Designing a minibinder against dermatopontin

The target is dermatopontin from Lymnaeoidea: MRILCIAFVTLAITSGTLAGNINAFDQPFAFSCPAKKIISYISSVHDNFYEDRRWEIHCRSEGQTSGCVNSDDYVNNFDNPVFFLCPGSKVLTGIESYHHDHYEDRRFKFQCCDVTERIPSNCYTTANMNEWDGKLTMLVPEGQAIVGVFSHHNDFYEDRLFSFRLCTL

The starting binder: QSEESEEKVKELKEKFEEKVKELKEQFADSEQAKRYIESIEEWLEVSLAHSENPIEAFEVALEALEQIYDLFAKEEQ

The predicted pose of the binder on its target:
Amino acid sequence: MRILCIAFVTLAITSGTLAGNINAFDQPFAFSCPAKKIISYISSVHDNFYEDRRWEIHCRSEGQTSGCVNSDDYVNNFDNPVFFLCPGSKVLTGIESYHHDHYEDRRFKFQCCDVTERIPSNCYTTANMNEWDGKLTMLVPEGQAIVGVFSHHNDFYEDRLFSFRLCTL
Amino acid sequence: QSEESEEKVKELKEKFEEKVKELKEQFADSEQAKRYIESIEEWLEVSLAHSENPIEAFEVALEALEQIYDLFAKEEQ
Repeated sequence: MRILCIAFVTLAITSGTLAGNINAFDQPFAFSCPAKKIISYISSVHDNFYEDRRWEIHCRSEGQTSGCVNSDDYVNNFDNPVFFLCPGSKVLTGIESYHHDHYEDRRFKFQCCDVTERIPSNCYTTANMNEWDGKLTMLVPEGQAIVGVFSHHNDFYEDRLFSFRLCTL
Repeated sequence: QSEESEEKVKELKEKFEEKVKELKEQFADSEQAKRYIESIEEWLEVSLAHSENPIEAFEVALEALEQIYDLFAKEEQ
């Protein structure tokens, strides 16, 4: 029992990360993959009380990453679509976002990097990966990478739909 | 029933095509703006193939085209 109490205190210290989500509702986040990794999984859940989404992002090893760039500014205005492509032959490695209560929406920035000696090819765009108010799940197939993010907002749902551009590496 | 929707879709498609032509001309020297326009065209193709609501798809695409002025206006200066 005393050891378990110590373990619970340790769990309490880490409670802010228990869900695997990188943000609390209404809070900003900035996520970047560790060196030598690219984004391999994105999920997001909507909450009708907050009218916002929490995000979970995972990365996998794909080779050396280099030449990383961040978008100069947010790629969308509130309530407007996201139509982002990584520059050149780069792939998605990071996402930054913040929420605004007035708009009940988010703006996004993206980070993209080169993968050494790997050039994206055979690219395609997915259908929407979530329903309104529904869970978003984007599992990047083995040997592929995300090179683009598309999204639009709807005032009735106070939510966004998301789709992605994927390429073979 | 669907004839009124088809007429609206045709109207939106013509508006979209005209706007794309205009923007490709206006932002001809911007690689970022060209990529932005291409991403909208690609997304729209996929959305129309899977969407039950083509009017919404064109309206989103048109809104995204209008956003180009806010996103890339500095490159014109």

Every structure and outcome here is computed, based on how well a predicted interface is rated, and none is measured.

1. What happens with Trp43Gln + Asp70His in the binder? Trp43, on its second helix, packs against target Phe83 and Phe150, while Asp70, on its third, only grazes target Asn77. Prediction: The variant scores below the starting design, which remains the current lead. Its position on the target is uncertain. Losing a large aromatic side chain beside two phenylalanines is a plausible cause, though the replacements are not separated.

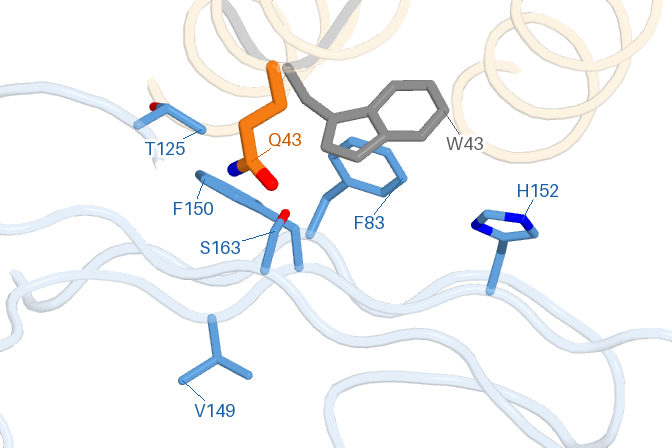
Trp43Gln is overlaid on the earlier design's pose near Phe83 and Phe150, with the old side chain gray, the new one orange and target residues blue. In every panel, a dashed line is a polar contact in that particular model; a bond that most other predictions lack is treated as absent in the text.

2. How does Gln67Arg fare? Gln67, on the binder's third helix, hydrogen-bonds to the backbone of target Pro81. Prediction: The replacement is computed to be unfavorable, and no reliable binding arrangement emerges. Arginine can also donate hydrogen bonds, but its greater length and positive charge may suit this spot less well than a neutral amide.

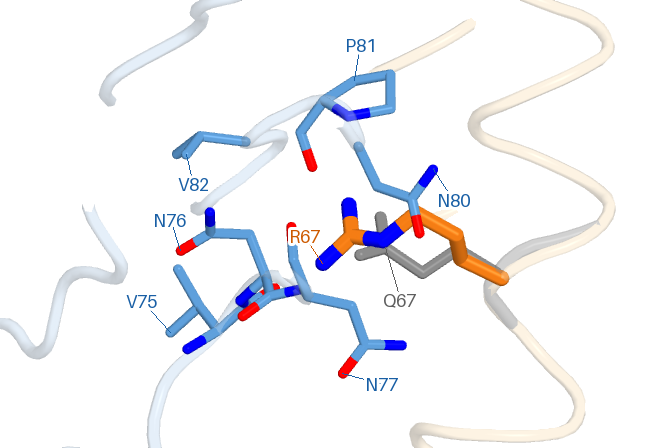
Gln67Arg, superimposed on the earlier design's pose, is shown with target Asn80, Pro81 and Val82.

3. What about Glu42Pro + Leu71Ile? Binder Glu42, in the second helix, rests against target Thr125 and forms a salt bridge with Arg165. Binder Leu71 just brushes target Val75. Prediction: The variant scores about level with the current lead and is not kept. Proline cannot form a salt bridge and usually disrupts helices, so a penalty would be natural. With no dependable placement to inspect, the tie goes unexplained.

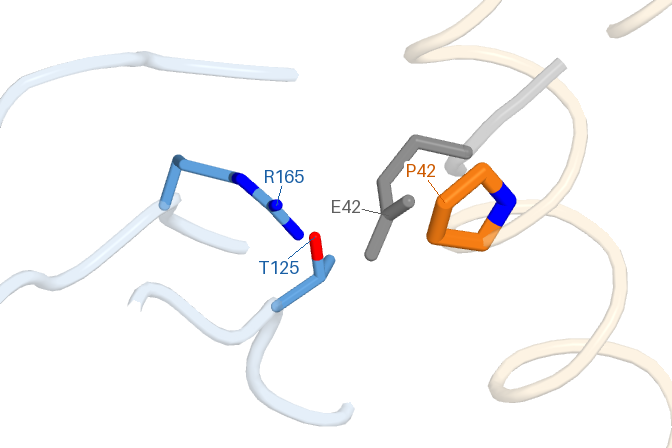
Glu42Pro is shown with target Thr125 and Arg165.

4. Where does Ser39Arg + Asp70Ser land? Ser39, on the binder's second helix, lies against target Leu85 and Phe150, and binder Asp70 has only its faint contact with Asn77. Prediction: It scores below the current lead, without a well-defined binding geometry. A long, charged arginine may fit poorly among those hydrophobic side chains, although Asp70Ser could contribute.

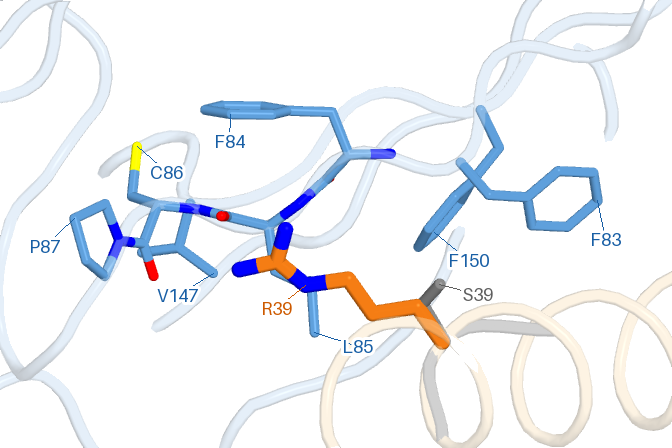
Ser39Arg is laid onto the earlier design's pose beside target Phe83, Leu85 and Phe150.

5. What follows from Trp43Tyr + Ala64Val? Binder Trp43 contacts target Phe83 and Phe150, and Ala64 meets Phe83 from the binder's third helix. Prediction: The pair is computed to be unfavorable, and the binder's placement is in doubt. Tyrosine is aromatic but may not cover the surface that tryptophan's two rings do. This variant alone cannot say which replacement is responsible.

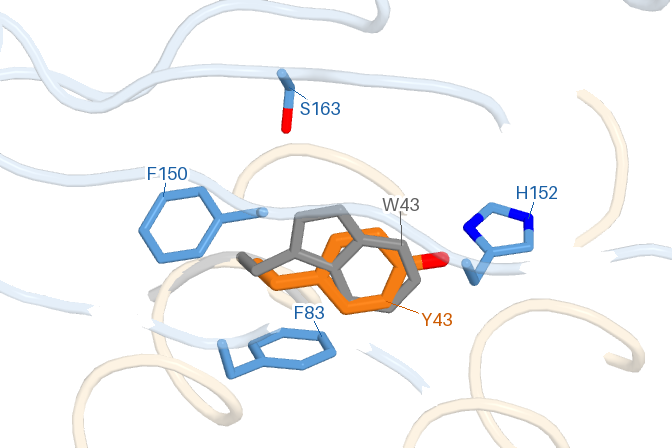
Trp43Tyr appears on the earlier design's pose with target Phe83, Phe150 and His152.

6. And Trp43Met by itself? The binder's tryptophan again starts against target Phe83 and Phe150. Prediction: This variant scores below the current lead, with no trustworthy model of its contacts. Here position 43 is isolated, and hydrophobic character alone appears insufficient. A broad, rigid indole ring probably matters, which also fits the glutamine and tyrosine variants.

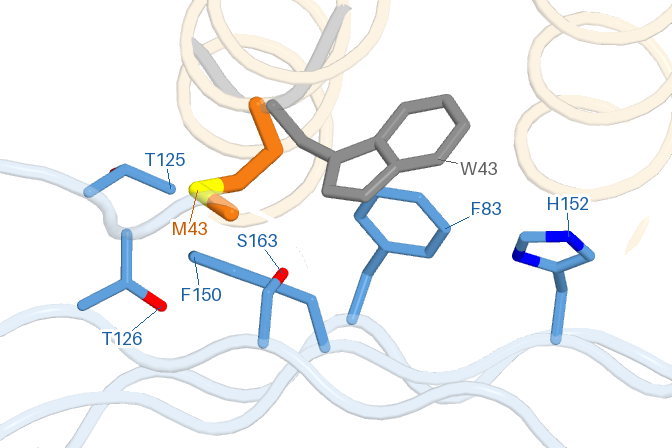
Trp43Met is overlaid on the earlier design's pose near target Phe83, Phe150 and Ser163.

7. What does Ser47Gln do? Ser47, on the binder's second helix, has no consistent contact with the target. Prediction: The variant scores far above the starting design and becomes the current lead. Gln47 hydrogen-bonds to target Asn128, and binder Glu56 gains a hydrogen bond to target Asn154. The longer side chain likely reaches a polar partner that serine cannot, helping to settle this end of the interface.

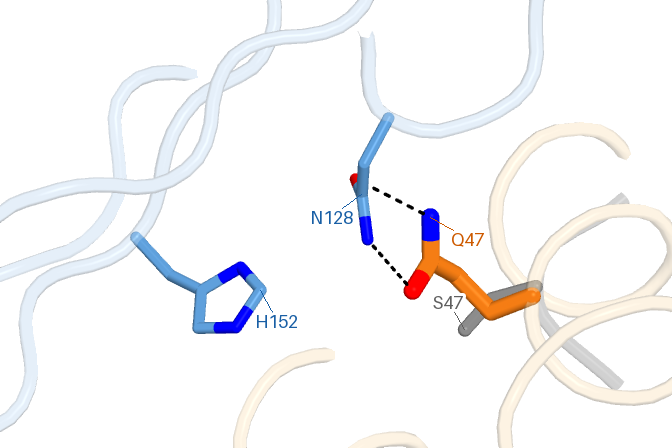
Ser47Gln is shown with target Asn128 and His152.

8. How about Ser39Asp + Glu56Asp? Binder Ser39 sits against target Leu85 and Phe150, and Glu56, on the binder's third helix, bonds to Asn154. Prediction: The combination is computed to be strongly unfavorable, and its binding mode is unresolved. Aspartate at 39 would put a charge against hydrophobic surface, while the shorter acid at 56 might fall short of its partner. Either could be responsible.

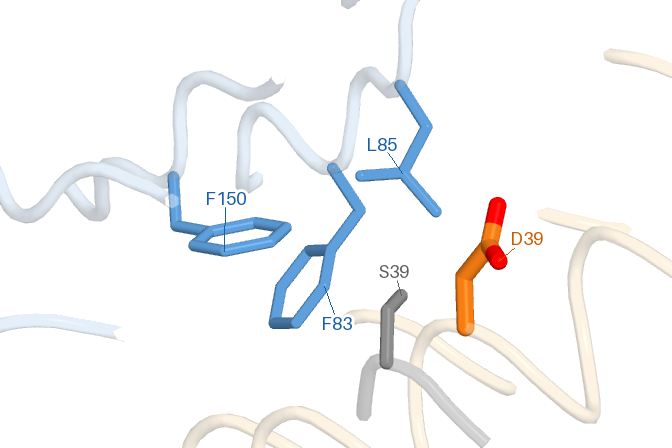
Ser39Asp is drawn beside target Phe83, Leu85 and Phe150.

9. What comes of Trp43Met + Gln67Trp? In the current lead, binder Trp43 hydrogen-bonds to target Ser163 as well as contacting Phe83 and Phe150. Binder Gln67 bonds to the Pro81 backbone. Prediction: The variant falls far below the current lead and cannot be placed reliably. Methionine, already unfavorable alone, lacks both the ring and its hydrogen-bond donor. A bulky residue at 67 may add to the cost.

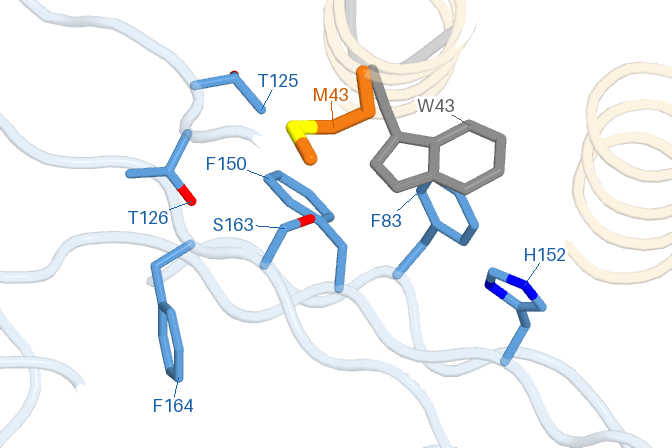
Trp43Met is superimposed on the earlier design's pose among target Phe83, Phe150 and Ser163.

10. What is the effect of Glu63Lys? Glu63, on the binder's third helix, lies against target Asn80 and Pro81. Prediction: The replacement is computed to be favorable and joins Gln47 in the current lead. Lys63 touches only Pro81, so added contacts do not explain the gain. One possibility is that a positive charge is more welcome than a negative one near target Asp79, although no salt bridge appears.

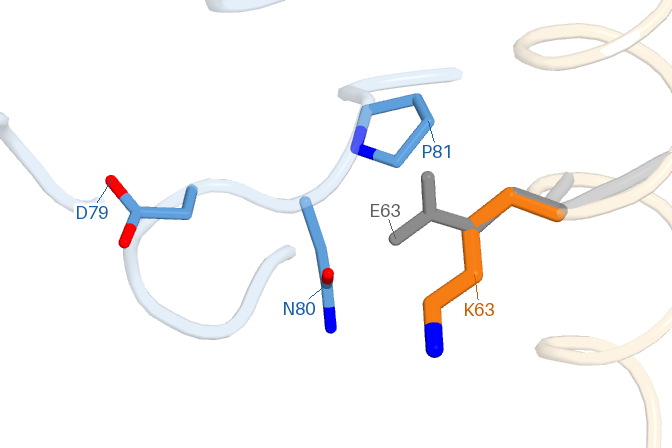
Glu63Lys is shown with target Asp79, Asn80 and Pro81.

11. Which way does Glu56Tyr go? Binder Glu56 hydrogen-bonds to target Asn154. Prediction: It scores below the current lead. Tyr56 packs against target Trp132 and His152 and bonds to the backbone of His153, while binder Glu42 picks up contact with target Thr125. The Asn154 bond is gone, however, and glutamate's polar pairing may be worth more here than the added aromatic packing.

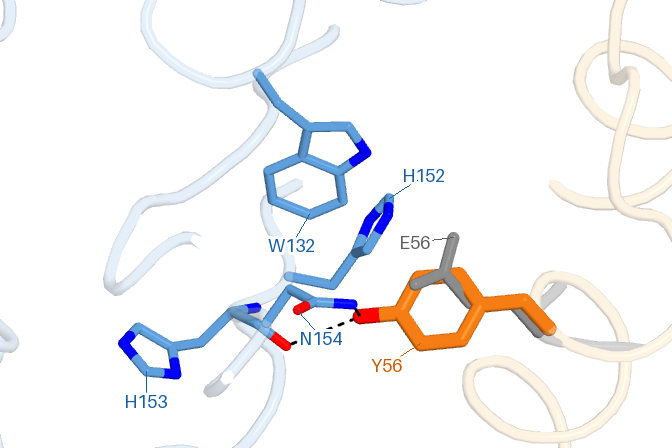
Glu56Tyr is drawn with target Trp132, His152, His153 and Asn154.

12. What happens with Ser39Asn + Ala64Val? Binder Ser39 touches target Leu85 and Phe150, and binder Ala64 now touches Pro81 and Phe83. Prediction: The pair scores above the current lead, and both replacements are carried forward. Asn39 packs against Phe83 and Leu85 and hydrogen-bonds to target Arg165, while Val64 keeps alanine's partners. Binder Tyr36 gains packing and a backbone hydrogen bond with Leu85, and binder Glu42 bonds to the Thr125 backbone. A compact neutral amide may suit this border between hydrophobic and polar surface, and valine may fill space more snugly, but neither can be credited alone.

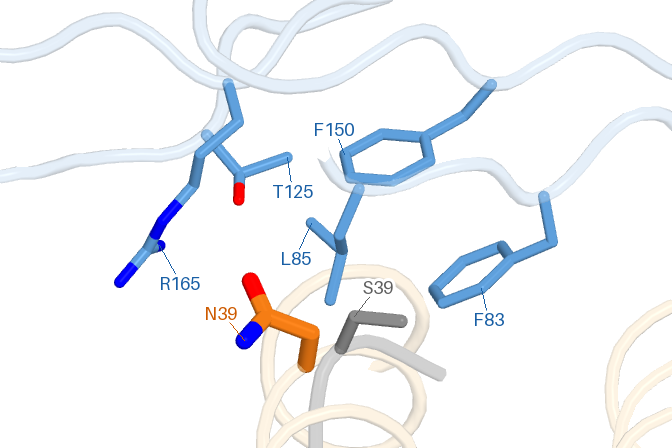
Ser39Asn is shown among target Phe83, Leu85, Phe150 and Arg165.

13. How does Ile40Ala + Leu62Val compare? Ile40, on the binder's second helix, packs against target Phe83, whereas Leu62, on the third, makes no lasting target contact. Prediction: The outcome is essentially unchanged, and the current lead stays. Ala40 still reaches Phe83, and Val62 remains uninvolved. Binder Glu56 loses a hydrogen bond it has in the current lead, to target His152. Isoleucine's bulk seems dispensable, perhaps because other binder residues also cover Phe83.

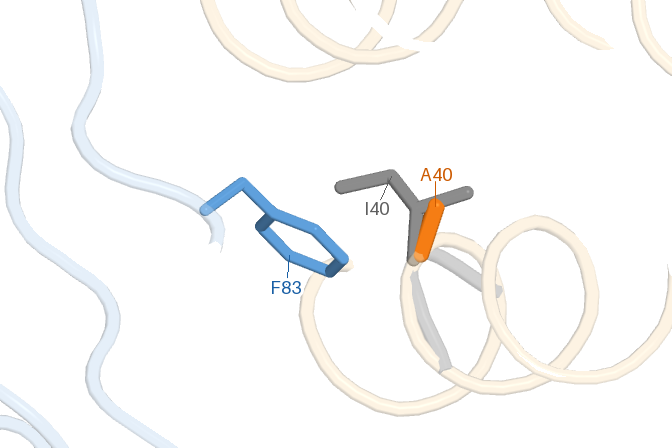
Ile40Ala is shown beside target Phe83.

14. What about Val46Phe + Val60Ser? Val46, on the binder's second helix, rests on target Ala127, and Val60, on the third, contacts Pro81 and His152. Prediction: This variant scores far below the current lead, with no dependable docking arrangement. Phenylalanine may crowd the loop around Ala127, and serine would offer less hydrophobic surface at 60. Their separate effects are unknown.

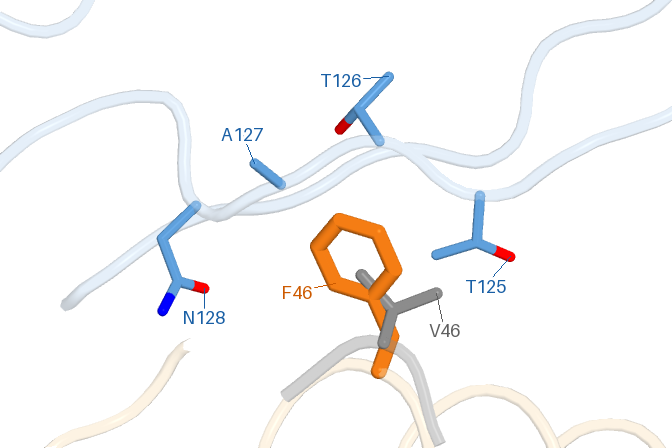
Val46Phe is drawn with target Thr125, Thr126, Ala127 and Asn128.

15. What does Asn39Phe bring? Binder Asn39 packs against target Phe83 and Leu85 and hydrogen-bonds to Arg165. Prediction: The replacement is computed to be unfavorable. Phe39 touches more of the target, including Thr125, Gly148, Val149 and Phe150, but cannot keep the bond to Arg165. Its binder neighbors Ile40, Glu42 and Trp43 gain contacts too, yet Trp43 loses target Phe83, His50 loses target Ala127, and Glu56 loses its bond to target His152. The large ring probably shifts the binder out of a better overall fit.

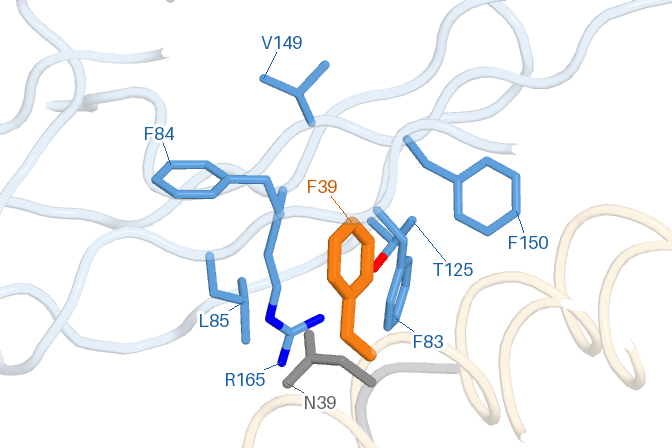
Asn39Phe is shown among target Phe83, Leu85, Thr125, Phe150 and Arg165.

16. Where does Tyr36His + Val46Met come out? Tyr36, on the binder's second helix, packs along target Phe83, Phe84 and Leu85 and bonds to the Leu85 backbone. Binder Val46 contacts Ala127. Prediction: It scores below the current lead. His36 retains only the packing against Leu85, while Met46 touches target Thr126 as well as Ala127. The thinner contact along the target's strand is a likely cause, though a cost from methionine cannot be excluded.

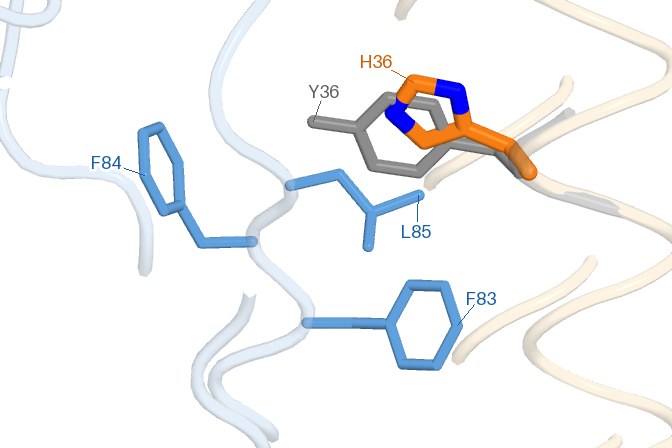
Tyr36His is drawn beside target Phe83, Phe84 and Leu85.

17. What changes with Arg35Tyr? Arg35, on the binder's second helix, lies against target Leu85 and hydrogen-bonds to the backbone of Cys86. Prediction: The effect is computed to be roughly neutral, and the replacement is not kept. Tyr35 preserves the Leu85 contact without the backbone bond. Binder Asn39 gains packing against target Arg165, and binder Glu42 gains a hydrogen bond to Thr125, which may offset the loss.

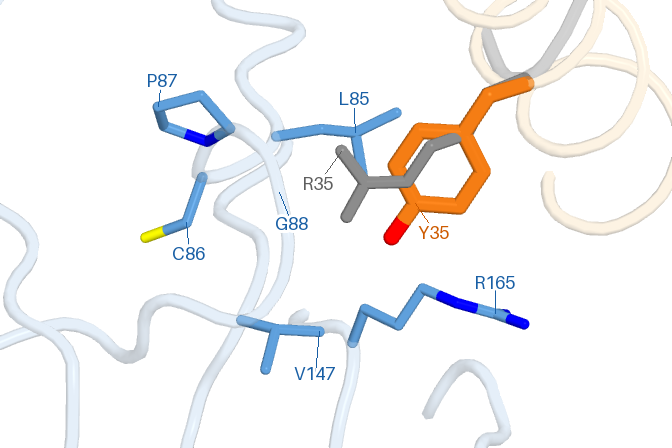
Arg35Tyr is shown with target Leu85, Cys86 and Pro87.

18. How does Ser51Tyr fare? Ser51 sits in a binder loop and makes no regular contact with the target. Prediction: The variant scores about the same as the current lead, which is retained. Tyr51 hydrogen-bonds to target Trp132 and packs against Leu161. These new contacts do not account for the tie, though they may lie too far toward the rim to matter much.

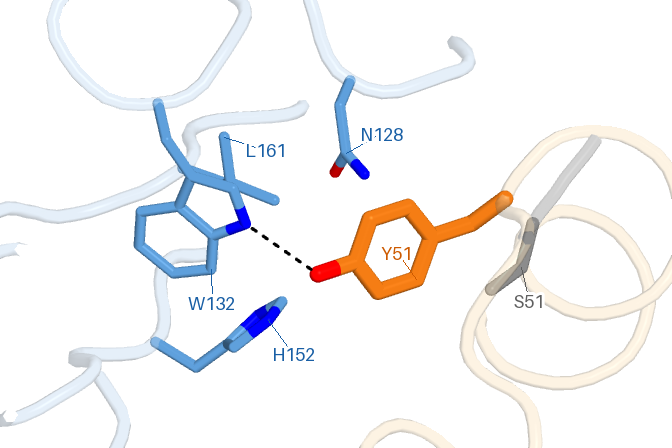
Ser51Tyr is drawn with target Trp132 and Leu161.

The best design overall is variant 12, carrying Ser39Asn + Ser47Gln + Glu63Lys + Ala64Val. It scores far above the starting binder, and its interface is predicted with confidence.

Its sequence is: QSEESEEKVKELKEKFEEKVKELKEQFADSEQAKRYIENIEEWLEVQLAHSENPIEAFEVALKVLEQIYDLFAKEEQ

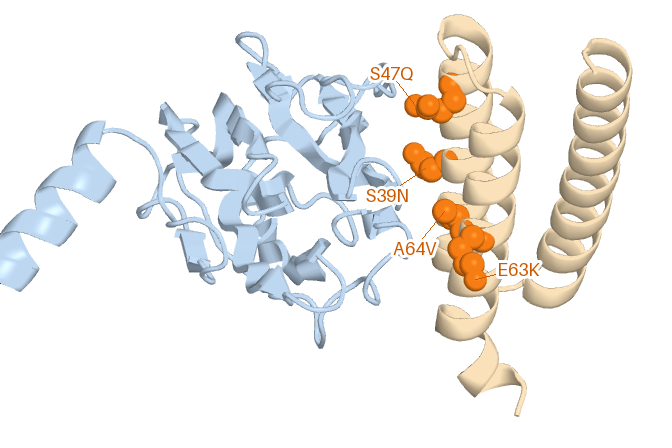
The whole final complex has the target in pale blue, the binder in pale orange and the side chains that differ from the start as orange spheres.

What does this target want from a binder? The predictions favor two helices covering the hydrophobic patch formed by target Pro81, Phe83, Leu85 and Phe150. Binder position 43 prefers tryptophan, which spans Phe83, Phe150 and His152 and bonds to Ser163. Tyrosine at 36 and valines at 46, 60 and 64 supply further packing, although these positions are varied only in pairs.

Around that patch, the predictions favor polar side chains of suitable reach. The clearest case is binder Gln47, bonded to target Asn128. Binder Asn39 pairs with target Arg165, Glu56 with target His152 and Asn154, and Gln67 with the target's Pro81 backbone. Lysine is preferred to glutamate at binder position 63, while positions 35, 40 and 51 appear more tolerant.

The predictions argue against smaller side chains at binder position 43, arginine at 67, tyrosine at 56 and phenylalanine at 39, and less certainly against a charge at 39. They favor a close fit that preserves the hydrogen bonds at 39 and 56 over simply touching more of the target.